Client: My target is an ancillary SecYEG translocon subunit from Gammaproteobacteria: MDTLKTEEEQAEEVKKWLRENGGSLATGILLGLAVLFGGKAWVEYGKRQSESASNLYAQISAAVAGHDEAAATSMYESMIKDFSGSTYAVLSAMQIARLQLEGGNAEAARAQLQWAHDHAETPELQQVTRLRLARLLVDAGEHDRAEQLISGAQEGEFAALYAELRGDLARARGDFEAAHAAYEKALTLMPTDAPGRALVEAKRDDSVRGGAGTS

The starting minibinder is: DFEIIKKLEALLELVRNEKGEGVVKIMQDGKAMELILNSTKSPNPDIKKLASKVFTKILIIMQS

Predicted starting complex, target first:
């Protein structure tokens, strides 16, 4: 017996079938679309954030090069507010610290370098921020804290600069034999054409004479 | 990948030849620094290694 269903009855049977069987299909389609669009939106969001932090960093760098402390500080505050987890925030903190040191504000520079080191997430950034912070500690006469900070630290490609710093620390403590040995190590690690080599040679030579004649 | 390597090599040469002035140019060019930092995360080991070399060289010169 064939059914003599109206168009309305056929539509109701189709609706019932879709309700009973369409849930899994609709769920699969919706999940697939959510993954596709969610993934695309996530990639685009990450790209916009990286480009914004990069552009702000370039502006901070230009302001620092122009010695515009007010502009550099204002843009740095935006960097910390909006992009504190970015590598650009760490690089900006190092640039602000340089500007603050040039302005004679070593305590502010120390705070910036401490923040930069605490937020450094790559070996290179950890190594360089530690070095800069340790330099300030040596210059401030906080020798035990400087030694504690660099003791056992991975130095990477900064090993020559770390050896020079250890020489400066030893010299500041009056250990001229240790200072001389550390500067010799720095010179062994430095390229023969390195710009700062002559200064390290002078420090080494002075460490011998410093024990005998300068202090 | 080849084009990225050529750009990174050009940036390395800029840093080697101009040192501090080259670093200032790179820091003031947001695209240059972005290329370097993104390339340190590249799945291509040759790109990653070269980018890390450029970045480390920049950081060393910044200590001068």
């Amino acid at each position: 017996m064939d059914t003599l269903k109206t168009e309305e009855e056929q539509a109701e049977e189709v609706k019932k079938w879709l309700r009973e069987n369409g849930g899994s299909l609709a769920t699969g389609i919706l999940l697939g679309l959510a993954v596709l669009f969610g993934g695309k939106a996530w990639v685009e969001y990450g790209k916009r954030q990286s480009e914004s932090a990069s552009n702000l960093y370039a502006q901070i760098s230009a302001a620092v090069a122009g010695h515009d402390e007010a502009a550099a500080t204002s843009m740095y505050e935006s960097m910390i507010k909006d992009f504190s987890g970015s590598t650009y925030a760490v690089l900006s903190a190092m640039q602000i610290a340089r500007l603050q040191l040039e302005g004679g504000n070593a305590e502010a520079a120390r705070a910036q370098l401490q923040w930069a080191h605490d937020h450094a997430e790559t070996p290179e950034l950890q190594q360089v921020t530690r070095l800069r912070l340790a330099r300030l500690l040596v210059d401030a006469g906080e020798h035990d804290r400087a030694e504690q900070l660099i003791s056992g630290a991975q130095e990477g490609e900064f090993a020559a600069l770390y050896a020079e710093l250890r020489g400066d620390l030893a010299r500041a403590r009056g250990d001229f034999e240790a200072a001389h040995a550390a500067y010799e190590k720095a010179l062994t690690l430095m390229p023969t054409d390195a710009p700062g080599r002559a200064l390290v040679e002078a420090k080494r030579d002075d460490s011998v004479r410093g024990g005998a004649g300068t202090s | 990948d080849f084009e990225i390597i050529k750009k990174l090599e050009a940036l390395l040469e800029l840093v080697r030849n101009e040192k501090g002035e080259g670093v200032v140019k790179i820091m003031q060019d947001g695209k240059a620094m972005e290329l370097i930092l993104n390339s340190t995360k590249s799945p291509n080991p040759d790109i990653k290694k070269l980018a890390s070399k450029v970045f480390t060289k920049i950081l060393i010169i910044m200590q001068s």

Where does it sit?

Consultant: On a mostly helical site, including the target's Ser50 to Ala65 stretch, a hydrophobic patch around Tyr88, Leu91, Leu125 and Val128, and a loop carrying Glu157 and Phe158. All structures and binding effects here are computed, not measured.

Client: Take L37A+F55H. Binder Leu37 in helix 3 touches target Thr87 and Tyr88, and binder Phe55 in helix 4 touches target Leu91, Glu124 and Leu125. Would this mutant bind better or worse than the start?

Consultant: Far worse, by prediction. It cannot be placed reliably, so its contacts are unknown. Losing hydrophobic surface is the likely cause, but neither substitution can be blamed alone.

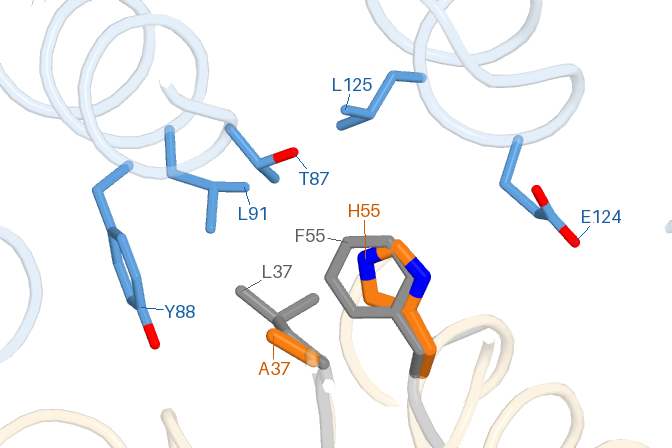
L37A+F55H laid onto the earlier pose near target Thr87, Tyr88, Leu91 and Leu125, with old side chains gray, new ones orange and target residues blue. The close-ups each come from a single predicted structure, whose polar contacts are dashed; some don't hold up in repeat predictions, and the text doesn't count them.

Client: Binder Ile60 in helix 4 rests against target Glu157 and Phe158. How would I60V change engagement?

Consultant: Predicted engagement stays about the same. Valine keeps only the Phe158 contact, suggesting that isoleucine's extra carbon adds little.

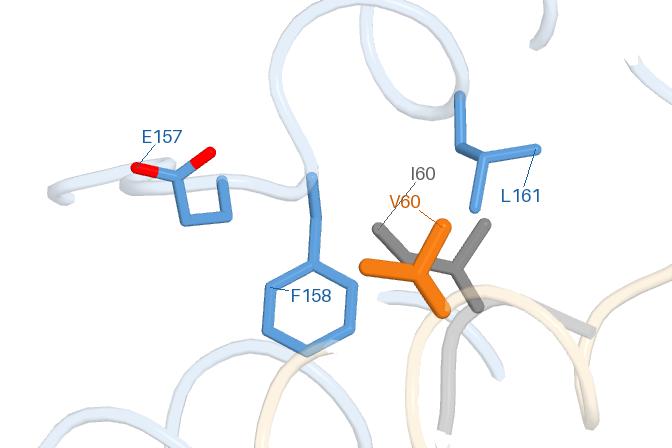
I60V beside target Glu157, Phe158 and Leu161.

Client: F55V+I60W alters both the ring on the target's hydrophobic patch and the isoleucine on its loop. Is binding more or less avid?

Consultant: Much less avid, in the model. Val55 loses target Leu91 and Leu125, while Trp60 spreads over target Phe158, Ala160, Leu161, Met190, Pro191 and Ala194. The missing ring or the added bulk could be responsible.

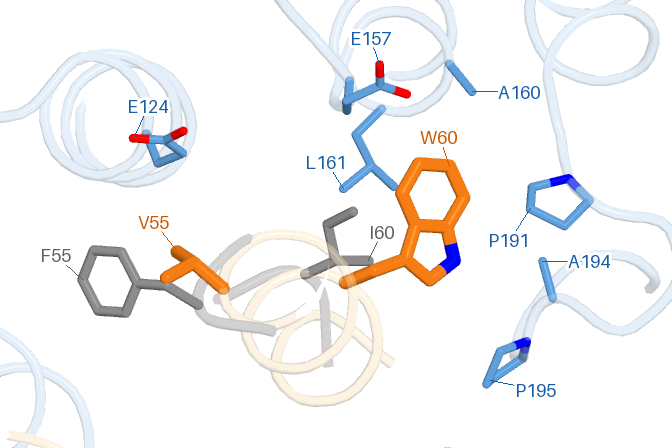
F55V+I60W with target Glu124, Ala160, Leu161 and Pro191.

Client: Binder Met33 in helix 3 lies against target Tyr57 and Tyr88. Would M33L bind better or worse?

Consultant: Neither; the prediction is about the same. Leucine reaches both rings, so it seems an adequate hydrophobic substitute.

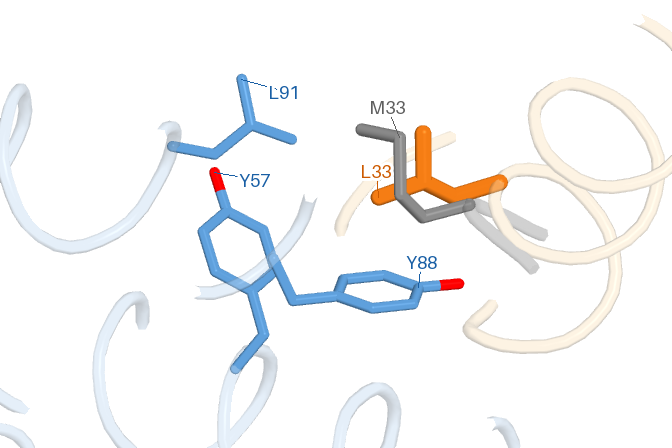
M33L beside target Tyr57, Tyr88 and Leu91.

Client: Binder Val24 in helix 2 has no lasting contact with the target. How would V24E affect engagement?

Consultant: It strengthens predicted engagement, and this mutant replaces the start as the current lead. Glutamate makes no lasting contact either, and binder Phe55 loses target Glu124, so the contacts do not explain the gain.

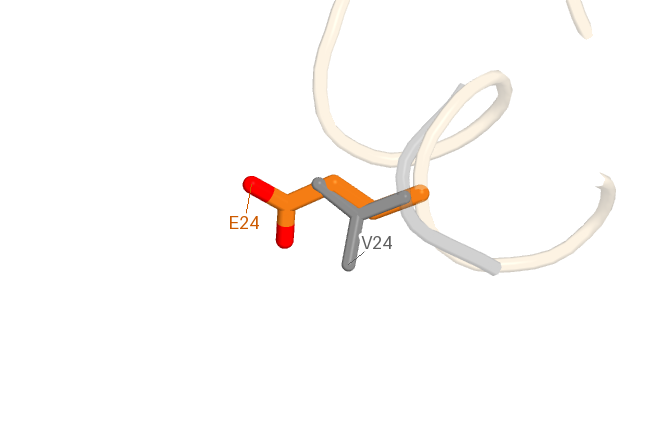
V24E, with no target residue close enough to draw.

Client: In the current lead, Met62 in helix 4 grazes target Tyr57. After M62S, is binding more or less avid?

Consultant: Apparently neither; modelled binding looks unchanged. Serine just brushes target Arg98, so one marginal contact seems to replace another.

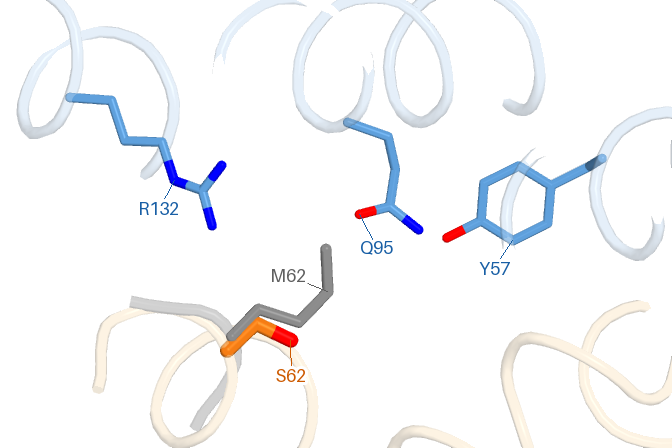
M62S with target Tyr57, Gln95 and Arg132.

Client: Binder Gln28 in helix 2 meets target Ser61 and Ala62. Would Q28A bind better or worse than the current lead?

Consultant: Worse, the prediction says. Alanine only skims target Ala58, and the binder shifts, its Ser52 gaining a hydrogen bond to target Glu124. Alanine is probably too short to support this edge of the interface.

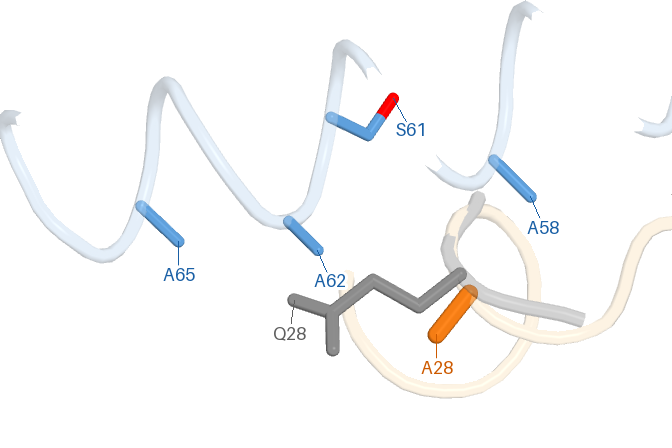
Q28A facing target Ala58, Ser61 and Ala62.

Client: Binder Glu34 in helix 3 touches target Glu51 and Ser54, with a backbone hydrogen bond to target Tyr88. What would E34P do to engagement?

Consultant: It greatly weakens computed engagement. Proline touches only Tyr88, and despite new contacts with target Glu124, others with target Tyr57, Ser61 and Glu157 go. Proline lacks an amide hydrogen and restricts the backbone, which may disturb how this helix sits.

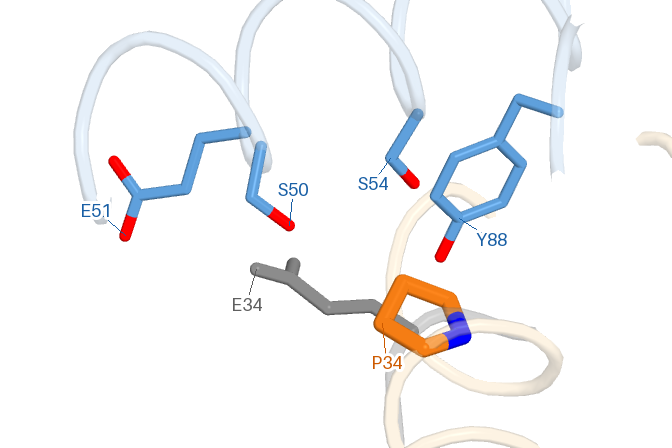
E34P near target Ser50, Glu51, Ser54 and Tyr88.

Client: E34L replaces that same glutamate beside target Glu51. More avid or less?

Consultant: More avid, the model suggests, so E34L joins V24E in the current lead. Leucine lies along target Ser50, Glu51 and Ser54. It plausibly removes repulsion between two negative charges while, unlike proline, suiting a helix.

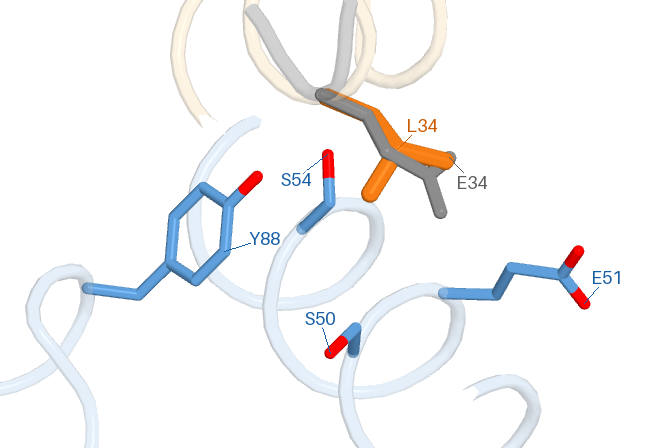
E34L near target Ser50, Glu51, Ser54 and Tyr88.

Client: L37V+Q63M changes the leucine on target Thr87 and Tyr88, plus binder Gln63 in helix 4, which meets target Val128, Arg132 and Leu161. Better or worse?

Consultant: Neither; expected binding is about the same. Both positions keep their partners, and methionine adds target Leu131. Contacts elsewhere come and go, and the separate effects could be small or could cancel.

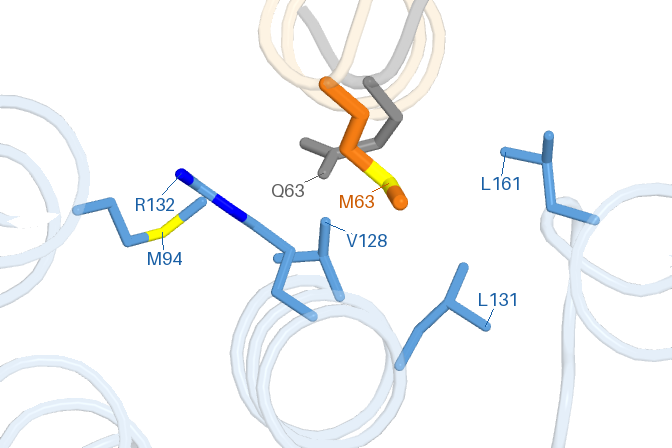
Q63M among target Val128, Leu131, Arg132 and Leu161.

Client: How would L37R change engagement, putting a charge where leucine meets target Thr87 and Tyr88?

Consultant: It leaves predicted engagement about level. Arginine forms a salt bridge with target Glu121, and the binder moves, its Met27 gaining target Tyr88 and Leu91 as its Gln28 and Gly30 lose contacts. The gains may simply offset the losses.

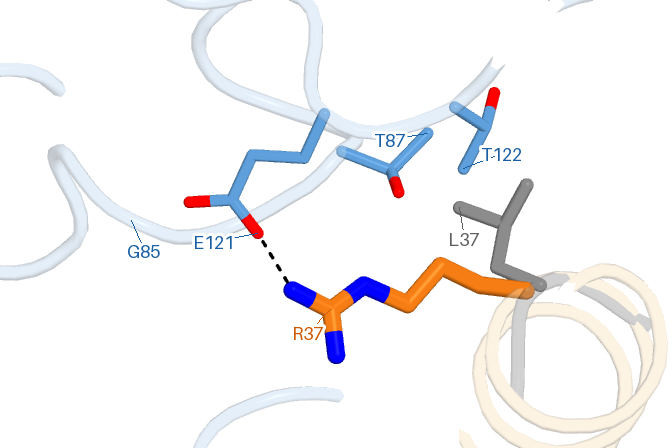
L37R near target Thr87 and Glu121, with the old binder laid onto the new pose.

Client: And with L37F, an aromatic ring at that same contact, is binding more or less avid?

Consultant: Far less avid, as modelled. Phenylalanine keeps target Thr87, but both it and binder Met33 lose target Tyr88. The rigid ring probably fits poorly here, whereas flexible arginine can reach another partner.

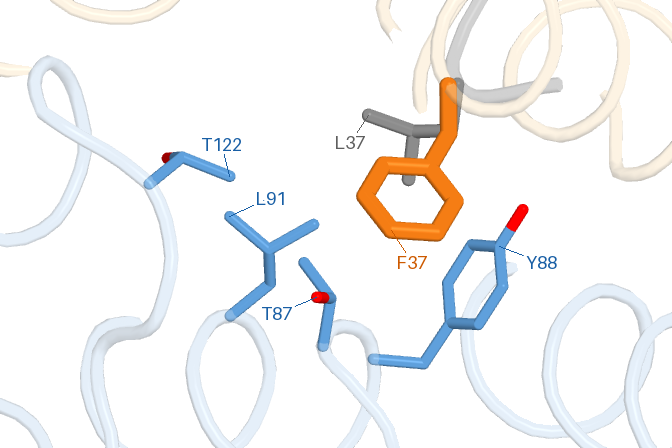
L37F beside target Thr87, Tyr88 and Leu91.

Client: Binder Met27 in helix 2 nestles against target Tyr57 and Gln95. Would M27Y bind better or worse?

Consultant: Far worse, by prediction. Tyrosine touches target Leu91 and Gln95 and has a backbone hydrogen bond with Tyr57, but the pose shifts, and binder Gln28, Gly30 and Met33 each lose a contact. The ring may be too bulky for the space methionine fills.

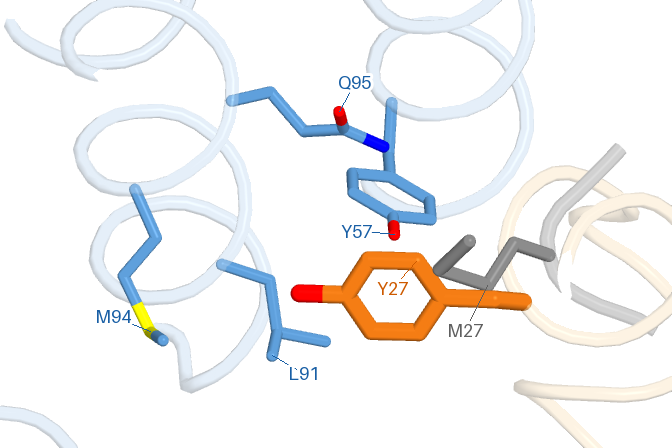
M27Y near target Tyr57, Leu91 and Gln95, with the old binder laid onto the new pose.

Client: The current lead's Ile60 still touches target Glu157 and Phe158. How would I60V affect engagement in this background?

Consultant: Computed engagement is again essentially unchanged. Valine retains Phe158, which suggests the Glu157 contact is dispensable.

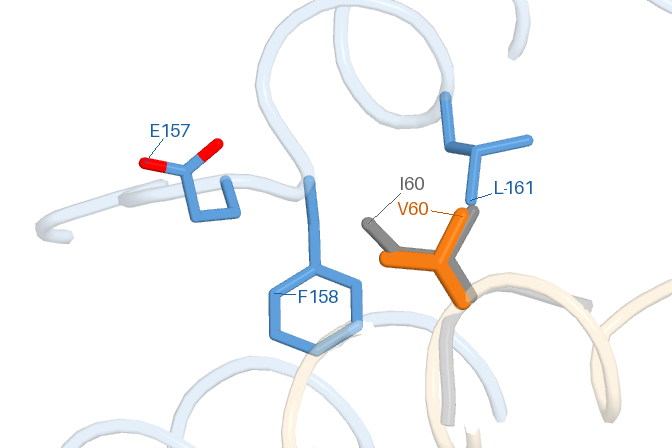
I60V with target Glu157, Phe158 and Leu161.

Client: L37I moves the branch point of the side chain on target Thr87 and Tyr88. More avid or less?

Consultant: Apparently neither, in the model. Isoleucine keeps both partners. Binder Met33 loses target Tyr88 here too, so that loss alone is unlikely to explain the phenylalanine result.

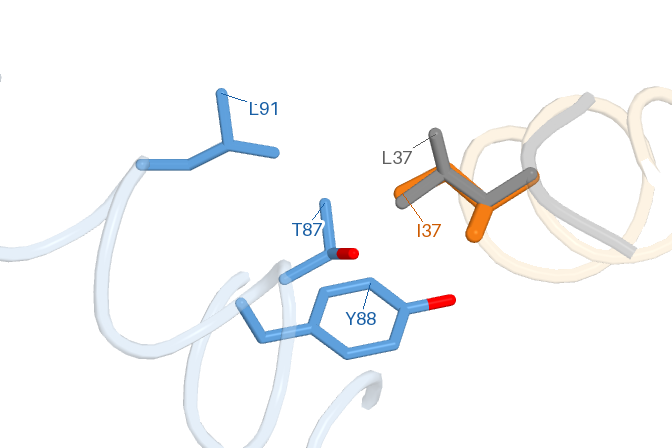
L37I beside target Thr87, Tyr88 and Leu91.

Client: Q28Y enlarges the residue on target Ser61 and Ala62. Would it bind better or worse than the current lead?

Consultant: Worse is the prediction. Tyrosine keeps both and adds target Ala65, but binder Met27 loses target Tyr57. Since alanine also falls short, glutamine's intermediate size may suit this spot.

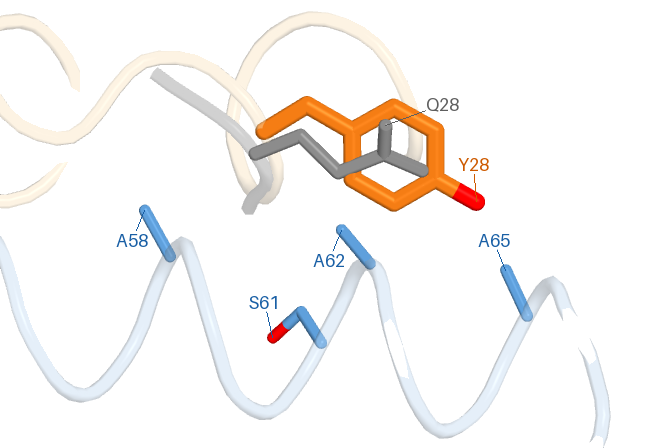
Q28Y facing target Ser61, Ala62 and Ala65.

Client: Binder Leu59 in helix 4 sits among target Glu124, Leu125, Val128 and Phe158. How would L59F change engagement?

Consultant: It sharply weakens predicted engagement. Phenylalanine trades Glu124 and Leu125 for target Met94, and the binder shifts, rearranging its contacts with target Tyr57 and Tyr88. The pocket seems sized for leucine.

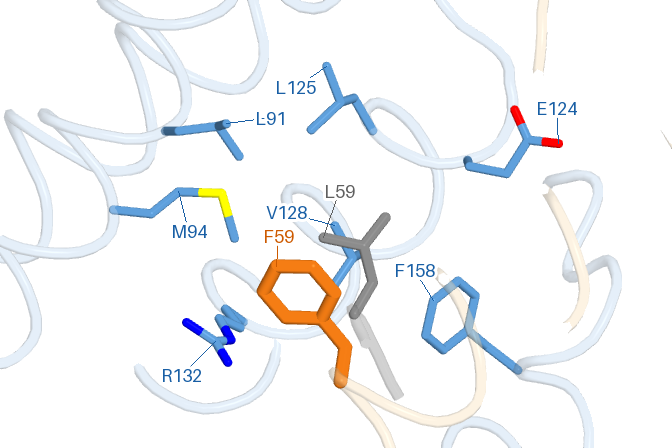
L59F among target Met94, Leu125, Val128 and Phe158.

Client: Consider G30A+Q63A. Binder Gly30 in helix 3 has a backbone hydrogen bond to target Ser54, and binder Gln63 meets target Val128, Arg132 and Leu161. Is binding more or less avid?

Consultant: More avid, the prediction indicates, and both substitutions enter the current lead. Ala30 keeps the hydrogen bond and settles against target Ser54 and Asn55. Ala63 only grazes its neighbours, while binder Met62 gains target Met94 and binder Met33 loses target Tyr88. Alanine may steady helix 3 and fill a small gap, or the shorter residue 63 may let helix 4 settle, but neither can be credited alone.

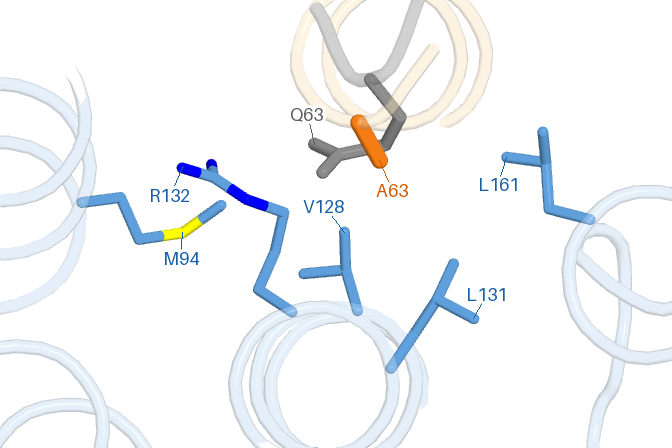
Q63A near target Met94, Val128, Leu131, Arg132 and Leu161.

Client: Which design comes out best overall?

Consultant: The one carrying V24E+G30A+E34L+Q63A, predicted to bind far better than the start, with a confidently modelled interface: DFEIIKKLEALLELVRNEKGEGVEKIMQDAKAMLLILNSTKSPNPDIKKLASKVFTKILIIMAS

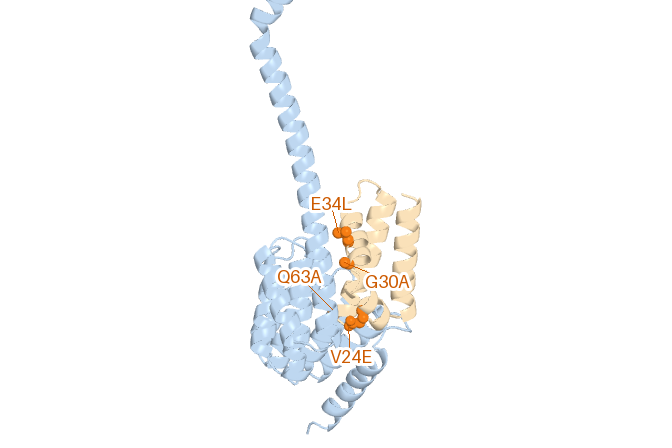
The whole final complex, with the target pale blue, the binder pale orange and the side chains of V24E+G30A+E34L+Q63A as orange spheres.

Client: So what does this target want from a binder?

Consultant: The predictions favor hydrophobic side chains of closely matched size. In binder helix 4, that means Phe55 on target Leu91 and Leu125, Leu59 against target Leu125, Val128 and Phe158, and isoleucine or valine at 60. In helix 3, they favor methionine or leucine at 33 by target Tyr57, uncharged leucine at 34 beside target Glu51, and a branched aliphatic residue at 37 on target Tyr88, though arginine is tolerated with a shifted pose. In helix 2, they favor Met27 against target Tyr57 and Gln95, and Gln28 against target Ser61 and Ala62.

Alanines at binder positions 30 and 63 are favored as a pair, and Glu24 for reasons the contacts leave open. Binder Lys19 forms a salt bridge with target Asp193 in the final model, but no mutant tests it.

The predictions argue against proline at binder position 34, alanine or tyrosine at 28, and the aromatic rings tried at 27, 37 and 59. Replacing binder Phe55 also looks risky, though that evidence comes only from double mutants. A larger side chain can reach more of this target and still fit it less well.